The target is the small ribosomal subunit protein uS15.

Target sequence: MSITAERKAEVIKTNAKKAGDTGSPEVQVAILSERIANLTEHFKTHSKDNHSRRGLLKLVSTRRSLLDYVKKKDEARYRALLEKHNIRR

Starting minibinder sequence: SADREEFYRLARLIVLHLVRARRAIKRLATASPALRERLEARIDDLLIKAADILDEMKAKGWDFDGVADELFDREDEVLEEFGDTDDLDDLDQ

In silico complex, binder last:
Amino acid sequence: MSITAERKAEVIKTNAKKAGDTGSPEVQVAILSERIANLTEHFKTHSKDNHSRRGLLKLVSTRRSLLDYVKKKDEARYRALLEKHNIRR
Amino acid sequence: SADREEFYRLARLIVLHLVRARRAIKRLATASPALRERLEARIDDLLIKAADILDEMKAKGWDFDGVADELFDREDEVLEEFGDTDDLDDLDQ
Repeated sequence: MSITAERKAEVIKTNAKKAGDTGSPEVQVAILSERIANLTEHFKTHSKDNHSRRGLLKLVSTRRSLLDYVKKKDEARYRALLEKHNIRR
Repeated sequence: SADREEFYRLARLIVLHLVRARRAIKRLATASPALRERLEARIDDLLIKAADILDEMKAKGWDFDGVADELFDREDEVLEEFGDTDDLDDLDQ
């Protein structure tokens, strides 16, 4: 469910557009994608956790909203994010 | 009212898609590599559909969280209402 500080730092490093970038869409989408993947893995063994089911839905919605924002500002960045994280639609 | 009927229709659709996603997630544990890829695509599709509906509800000022636990507790009734079989068996082919 949660992401470790060490894993978060690694995700930031590999998705940052420049040194010190901790809040760009690229970093934020990457962190959201990692949290979604972790929560999906959680559900393989905890399928009835309703709190986590709502959490998964909210993460997907947040990532969609961020991607929609990027699409309106820069179509090329949007398409690159979809491809990098294998996001359909 | 029409608004309340639409509110519950959308909320039940969210639950439907999440139930189907949960079932697909459980099948990943025993899936072949080819089936796993198809299950993952199905899970992504279902979650995106649920999130799109959630966003529609939020735009209307409607609070899914206020009814979520009730509807999750009654998810079998949601499945029966839609008369739906989960198409995951077709993914094995």

All structures and binding outcomes here are computed predictions, not assay measurements.

The first step makes two mutations, V19D and F72E. Val19, on binder helix 1, only grazes target Arg53, while Phe72, on helix 3, lies against target Asn50, Arg53 and Arg54. In a word, the prediction for the pair is worse. The variant finds no reliable pose, so the starting design remains the parent. Acids might seem natural partners for arginines, but an aromatic ring can cover their long side chains. Losing that cover may be the cost, though either mutation could be responsible.

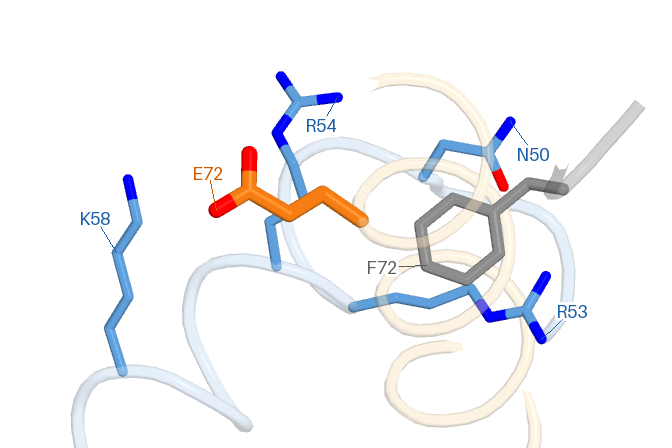
F72E laid onto the parent's pose, with the old side chain gray, the new one orange, and target Asn50, Arg53, Arg54 and Lys58 blue. In every panel, a dashed line is a polar contact in that particular model; the description keeps to bonds found in a majority of the models.

D65Y replaces a helix 3 aspartate that forms a salt bridge with target Lys58. Predicted affinity is compromised, and the complex cannot be modeled with confidence. Tyrosine is bulky and uncharged, so my guess is that the charge pair is missed.

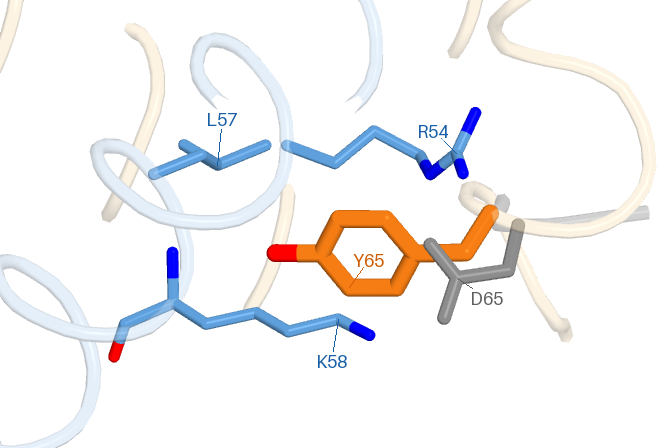
D65Y laid onto the parent's pose, beside target Arg54, Leu57 and Lys58.

Next door, F64Y adds a hydroxyl to a ring that rests on target Leu57. For this variant, computed affinity declines sharply. There is no trustworthy pose to inspect, but the hydroxyl may be crowded into a greasy spot with no hydrogen-bond partner.

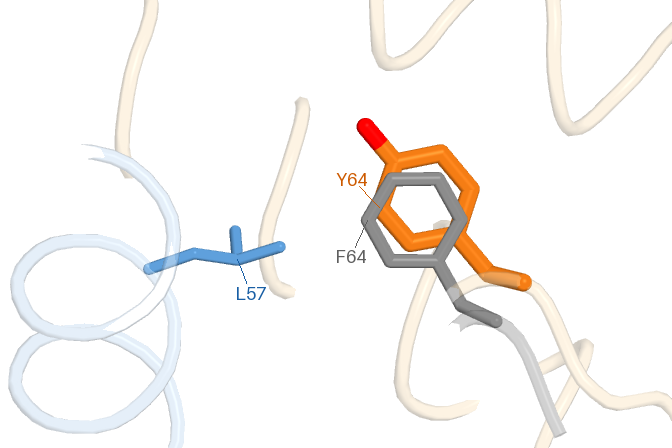
F64Y with target Leu57.

L18M changes a helix 1 leucine that just brushes target Arg53 and Leu57. The variant is predicted to bind more avidly than the parent, and it becomes the new parent. Met18 settles against target Leu57, probably because its unbranched, flexible chain reaches further. Elsewhere, binder Glu40 gains a salt bridge to target Arg88, and binder Lys26 leaves target Ser47.

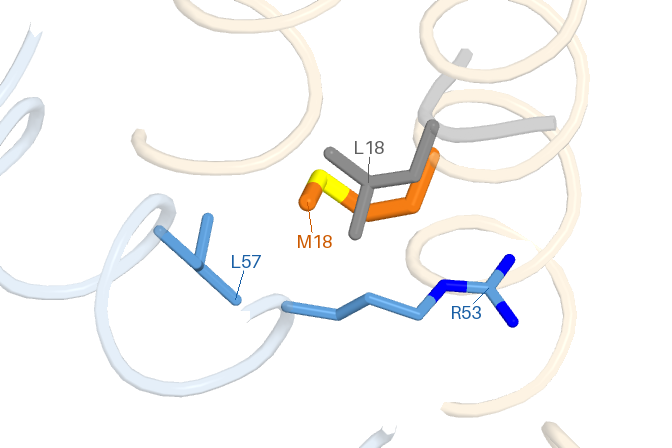
L18M with target Arg53 and Leu57.

On helix 2, L54H replaces another of the residues that lean on target Leu57. The modeled complex suggests essentially no change in binding, and the parent stays. His54 has no lasting contact with the target. Binder Ala41 meets target Arg88, while the salt bridges from binder Glu40 and Asp55 to target Arg88 and Arg64 drop out. The leucine's contact appears dispensable.

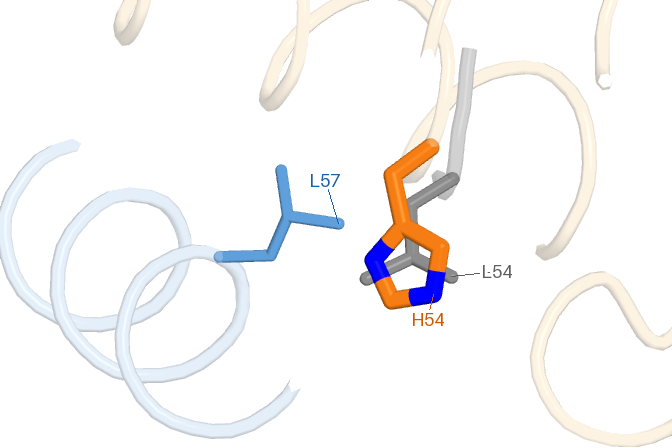
L54H with target Leu57.

M18V and D44E come together, altering the methionine on target Leu57 and a helix 2 aspartate paired with target Arg88. The predicted interface is far worse than the parent's, and no convincing pose emerges. Valine is short and branched, and glutamate carries its charge one carbon further out. Either could spoil the fit, and this step cannot separate them.

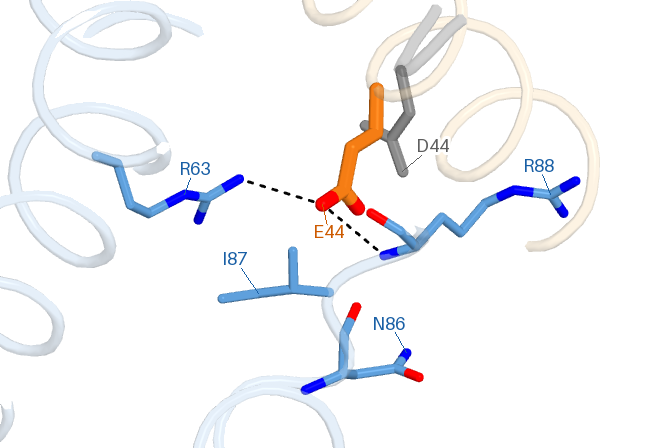
D44E with target Arg63, Asn86, Ile87 and Arg88.

A50V and A51Q enlarge two helix 2 alanines, the first hardly reaching target Leu57 and the second sitting against target Ser61. Summed up briefly, the prediction is much worse. Without a dependable pose I can only infer a reason: the helices may approach too closely here to admit one or both larger side chains.

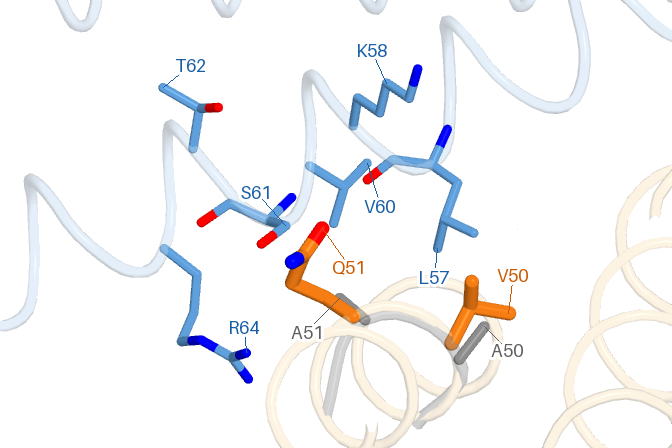
A51Q and A50V laid onto the parent's pose, among target Leu57, Lys58, Val60, Ser61, Thr62 and Arg64.

E40W puts tryptophan in place of the helix 2 glutamate that pairs with target Arg88. Expected affinity is compromised. Trp40 finds target Thr40, but its position's salt bridge is gone, as is the one from binder Asp55 to target Arg64. The new packing apparently does not repay those losses.

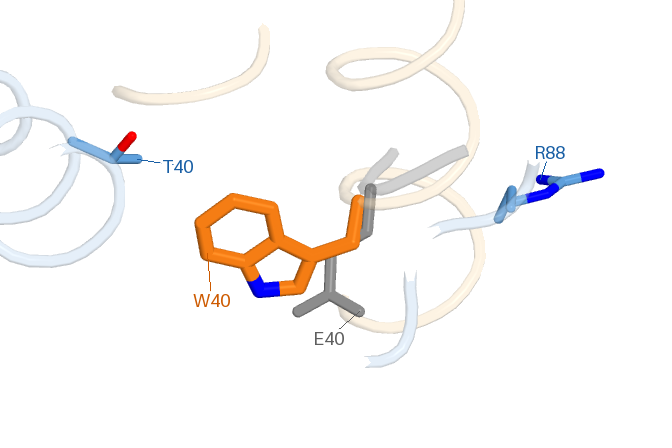
E40W with target Thr40 and Arg88.

E75L removes a helix 3 glutamate that bridges to both Lys48 and Arg53 of the target. For this variant, predicted affinity holds steady, and the mutation is not kept. Leu75 makes no stable contact, but binder Asp76 takes up target Arg53. Binder Arg22 also moves off the like-charged target Lys48 and hydrogen-bonds to the backbone of target Ser47. These adjustments plausibly compensate.

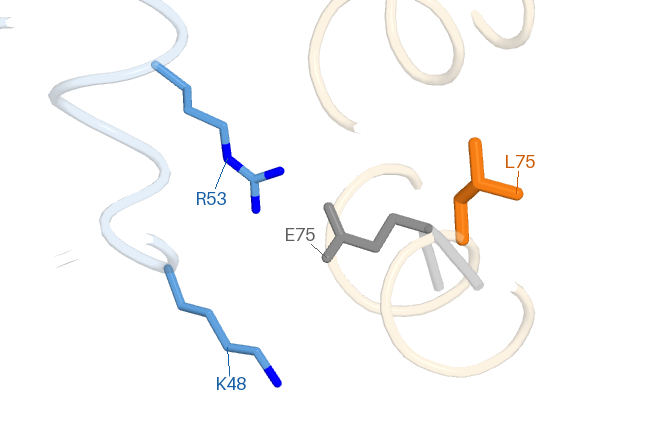
E75L with target Lys48 and Arg53.

A41M and D44L place hydrophobic side chains opposite target Arg88, which Ala41 skims and Asp44 holds in a salt bridge. The variant is predicted to bind less avidly than the parent. Met41 still only skims that arginine, and Leu44 scarcely reaches target Arg63. Binder Glu40 and Asp55 lose their bridges too, and binder Ile48 leaves target Arg89. Although binder Met18 gains target Arg53, the pair seems to trade polar contacts for too little packing.

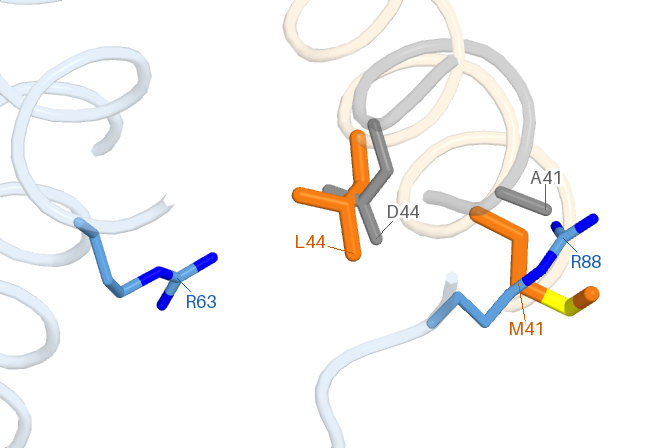
D44L and A41M with target Arg63 and Arg88.

D45Q and L54V, both on helix 2, change an aspartate paired with target Arg89 and the leucine on target Leu57. The modeled complex suggests looser binding. Val54 keeps its contact and binder Met18 gains target Arg53, but Gln45 has no steady partner, and binder Glu40 and Asp44 both let go of target Arg88. I suspect the lost salt bridges, though neither mutation is tested alone.

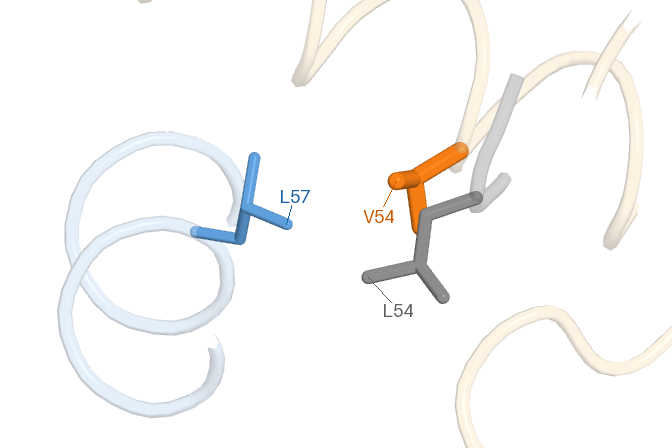
L54V with target Leu57.

F64L swaps the helix 3 ring on target Leu57 for a smaller aliphatic side chain. The computed interface is likely worse than the parent's. Leu64 no longer holds a target contact, and a new backbone hydrogen bond between binder Asp69 and target Asn50 apparently cannot make up for it. Taken with the tyrosine result, this suggests the site needs both phenylalanine's reach and its nonpolar tip.

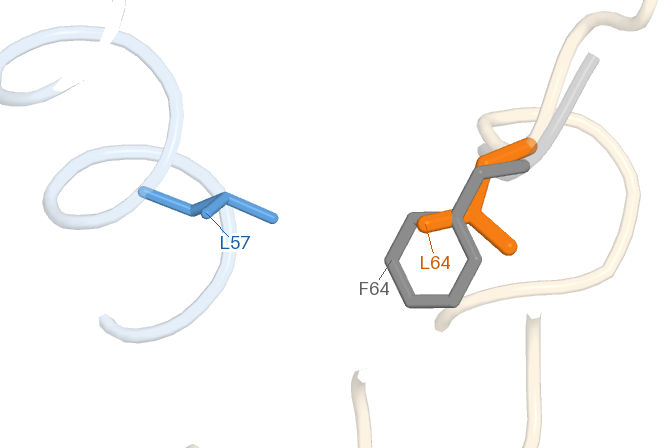
F64L with target Leu57.

D44Q turns the aspartate that bridges to target Arg88 into a longer, neutral amide. If I had to sum up the prediction in a word, it would be better, and the mutation joins L18M in the parent. Gln44 hydrogen-bonds to the backbone of target Asn86 and Arg88 and lies against target Ile87 and Arg88. Binder Ala41 and Asp45 now engage that arginine as well, the latter by a salt bridge, while binder Glu40 and Asp55 lose their bridges. An amide can donate as well as accept hydrogen bonds, which probably suits this loop's backbone while the neighboring acid handles the charge.

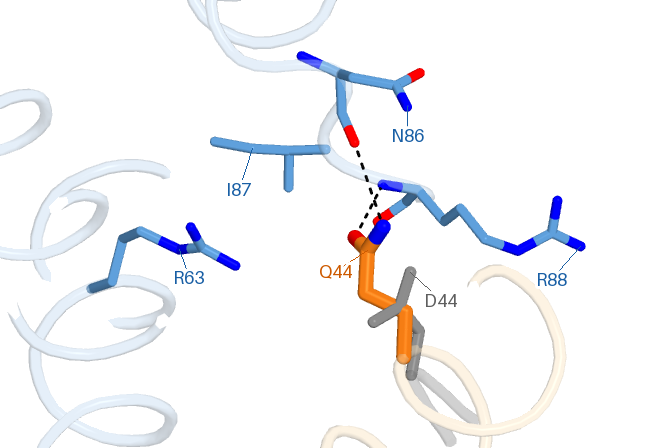
D44Q with target Arg63, Asn86, Ile87 and Arg88.

L54H is tried on this new parent, where Leu54 still touches target Leu57. Predicted affinity is essentially unaltered, so the leucine stays. This time His54 keeps the contact, which suggests that the ring can stand in for leucine without adding much.

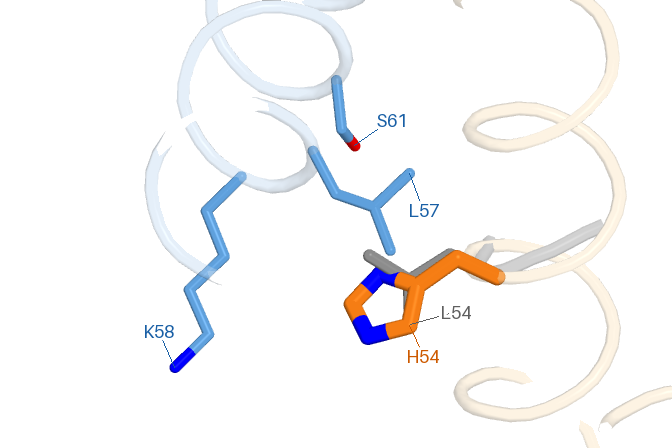
L54H with target Leu57, Lys58 and Ser61.

A29K lengthens a helix 1 alanine that has no regular contact with the target. Computed affinity holds steady, and the parent is unchanged. Lys29 reaches target Lys44, but any packing between two lysines may be offset by their like charges.

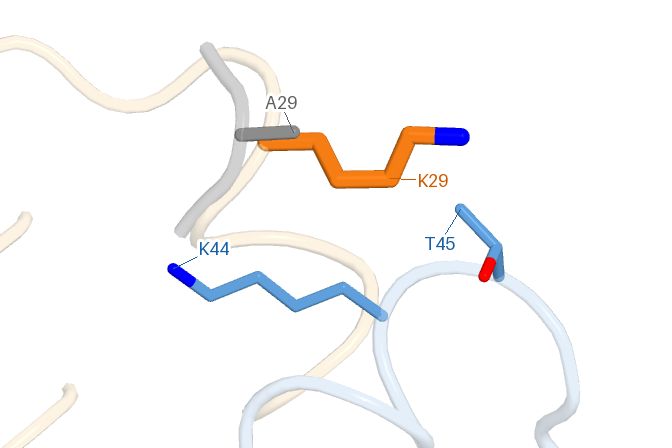
A29K with target Lys44 and Thr45.

R22L replaces a helix 1 arginine that lies against target Ser47 and Lys48, close to the positive charge of target Arg53. The variant is expected to bind more avidly than the parent, and it is carried forward. Leu22 nestles against target Phe43 and Arg53. The probable benefit is twofold: repulsion is relieved, and a nonpolar side chain now meets an aromatic ring.

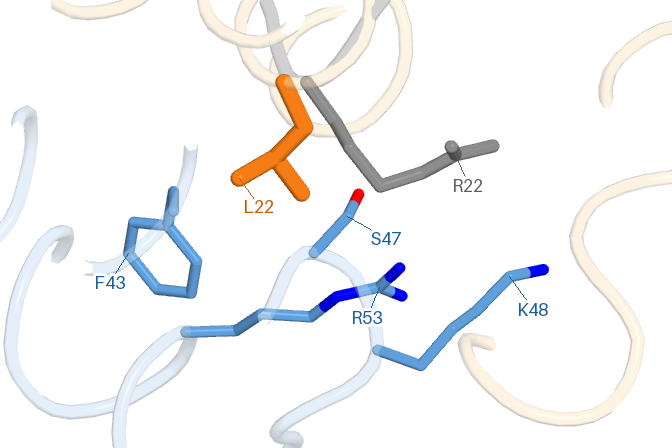
R22L with target Phe43, Ser47, Lys48 and Arg53.

R36K comes with F64L. Arg36, on helix 2, sits near the like-charged target Lys44, and Phe64 rests on target Leu57. The interface is expected to be worse than the parent's. Lys36 has no settled contact, and Leu64 only grazes its partner. Binder Ile48 gains target Arg88, while binder Met18 loses target Arg53. Since F64L alone is unfavorable on an earlier parent, it is the likelier cause.

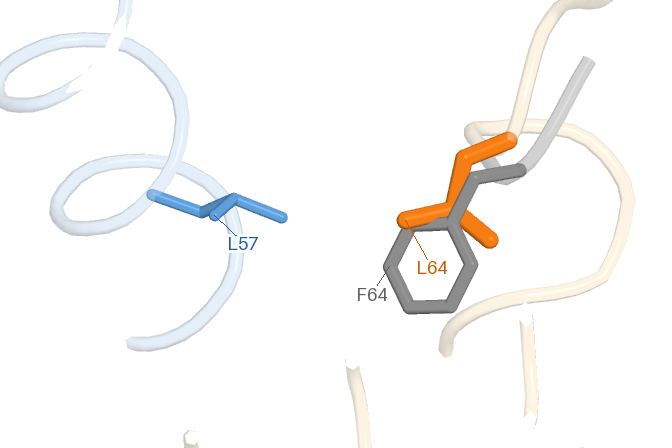
F64L beside target Leu57.

L54H and D55L change adjacent helix 2 residues, the leucine on target Leu57 and an aspartate hydrogen-bonded to target Ser61. In a word, the prediction is better, and both are kept. His54 touches target Leu57 and Ser61 and takes over the hydrogen bond to the serine, while Leu55 spreads across target Ser61, Arg64 and Ser65. Binder Ile14 and Ile48 gain target Leu57 and Arg88 respectively, and binder Met18 exchanges target Arg53 for Leu56. L54H alone is neutral on earlier parents, so the gain may come from Leu55 or from the partnership, with one residue adding packing as the other preserves the hydrogen bond.

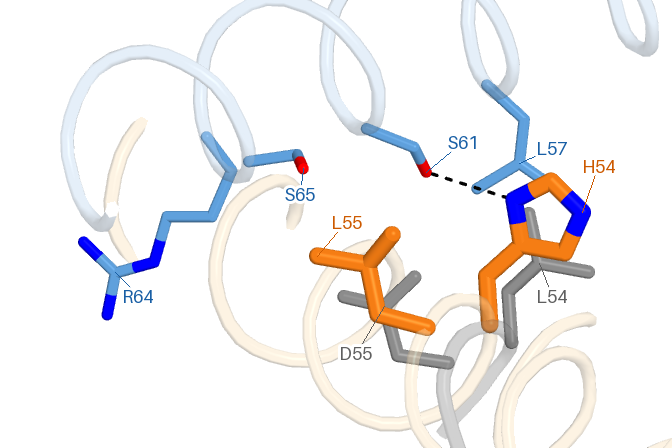
L54H and D55L with target Leu57, Ser61, Arg64 and Ser65.

That variant is the best of the series. It carries L18M, R22L, D44Q, L54H and D55L, has a confidently modeled interface, and is predicted to bind far better than the start.

Final sequence: SADREEFYRLARLIVLHMVRALRAIKRLATASPALRERLEARIQDLLIKAADIHLEMKAKGWDFDGVADELFDREDEVLEEFGDTDDLDDLDQ

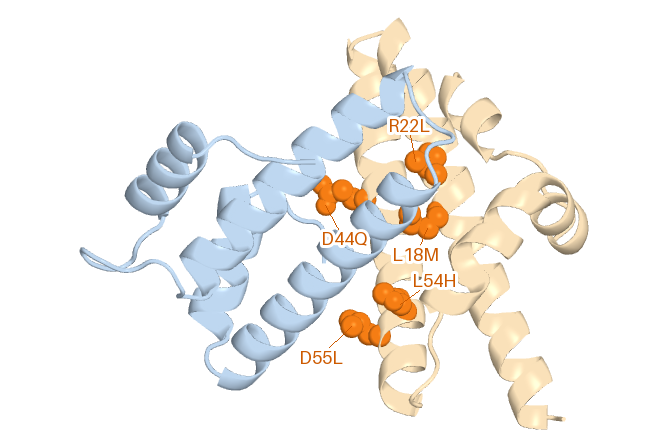
The whole final complex, with the target pale blue, the binder pale orange, and side chains that differ from the start as orange spheres.

For this target, the predictions favor a nonpolar center bordered by acids. Binder Ile14, Met18, Leu47 and Phe64 cover the target patch of Leu56, Leu57 and Val60, with methionine preferred to leucine at 18 and phenylalanine to both leucine and tyrosine at 64. Binder Leu22 and Ile25 extend the packing to target Phe43. Around target Ser61, the favored binder arrangement is a small Ala51 beside a hydrogen-bonding His54 and a nonpolar Leu55. At the target's C-terminal loop, it is a glutamine at binder position 44 that can engage the backbone.

Around that center, binder Asp45, Asp52, Asp65 and Asp69 meet target Arg88, Arg64, Lys58 and Arg54 respectively. Not every salt bridge is needed, since binder Glu75 can go when a neighbor takes over. The predictions argue against arginine at binder position 22 and against aromatics in place of the acids at 40 and 65. More tentatively, because the mutations come in pairs, they also disfavor enlarging Ala50 and Ala51, putting acids at 19 and 72, and facing the target's loop with hydrophobic side chains at 41 and 44.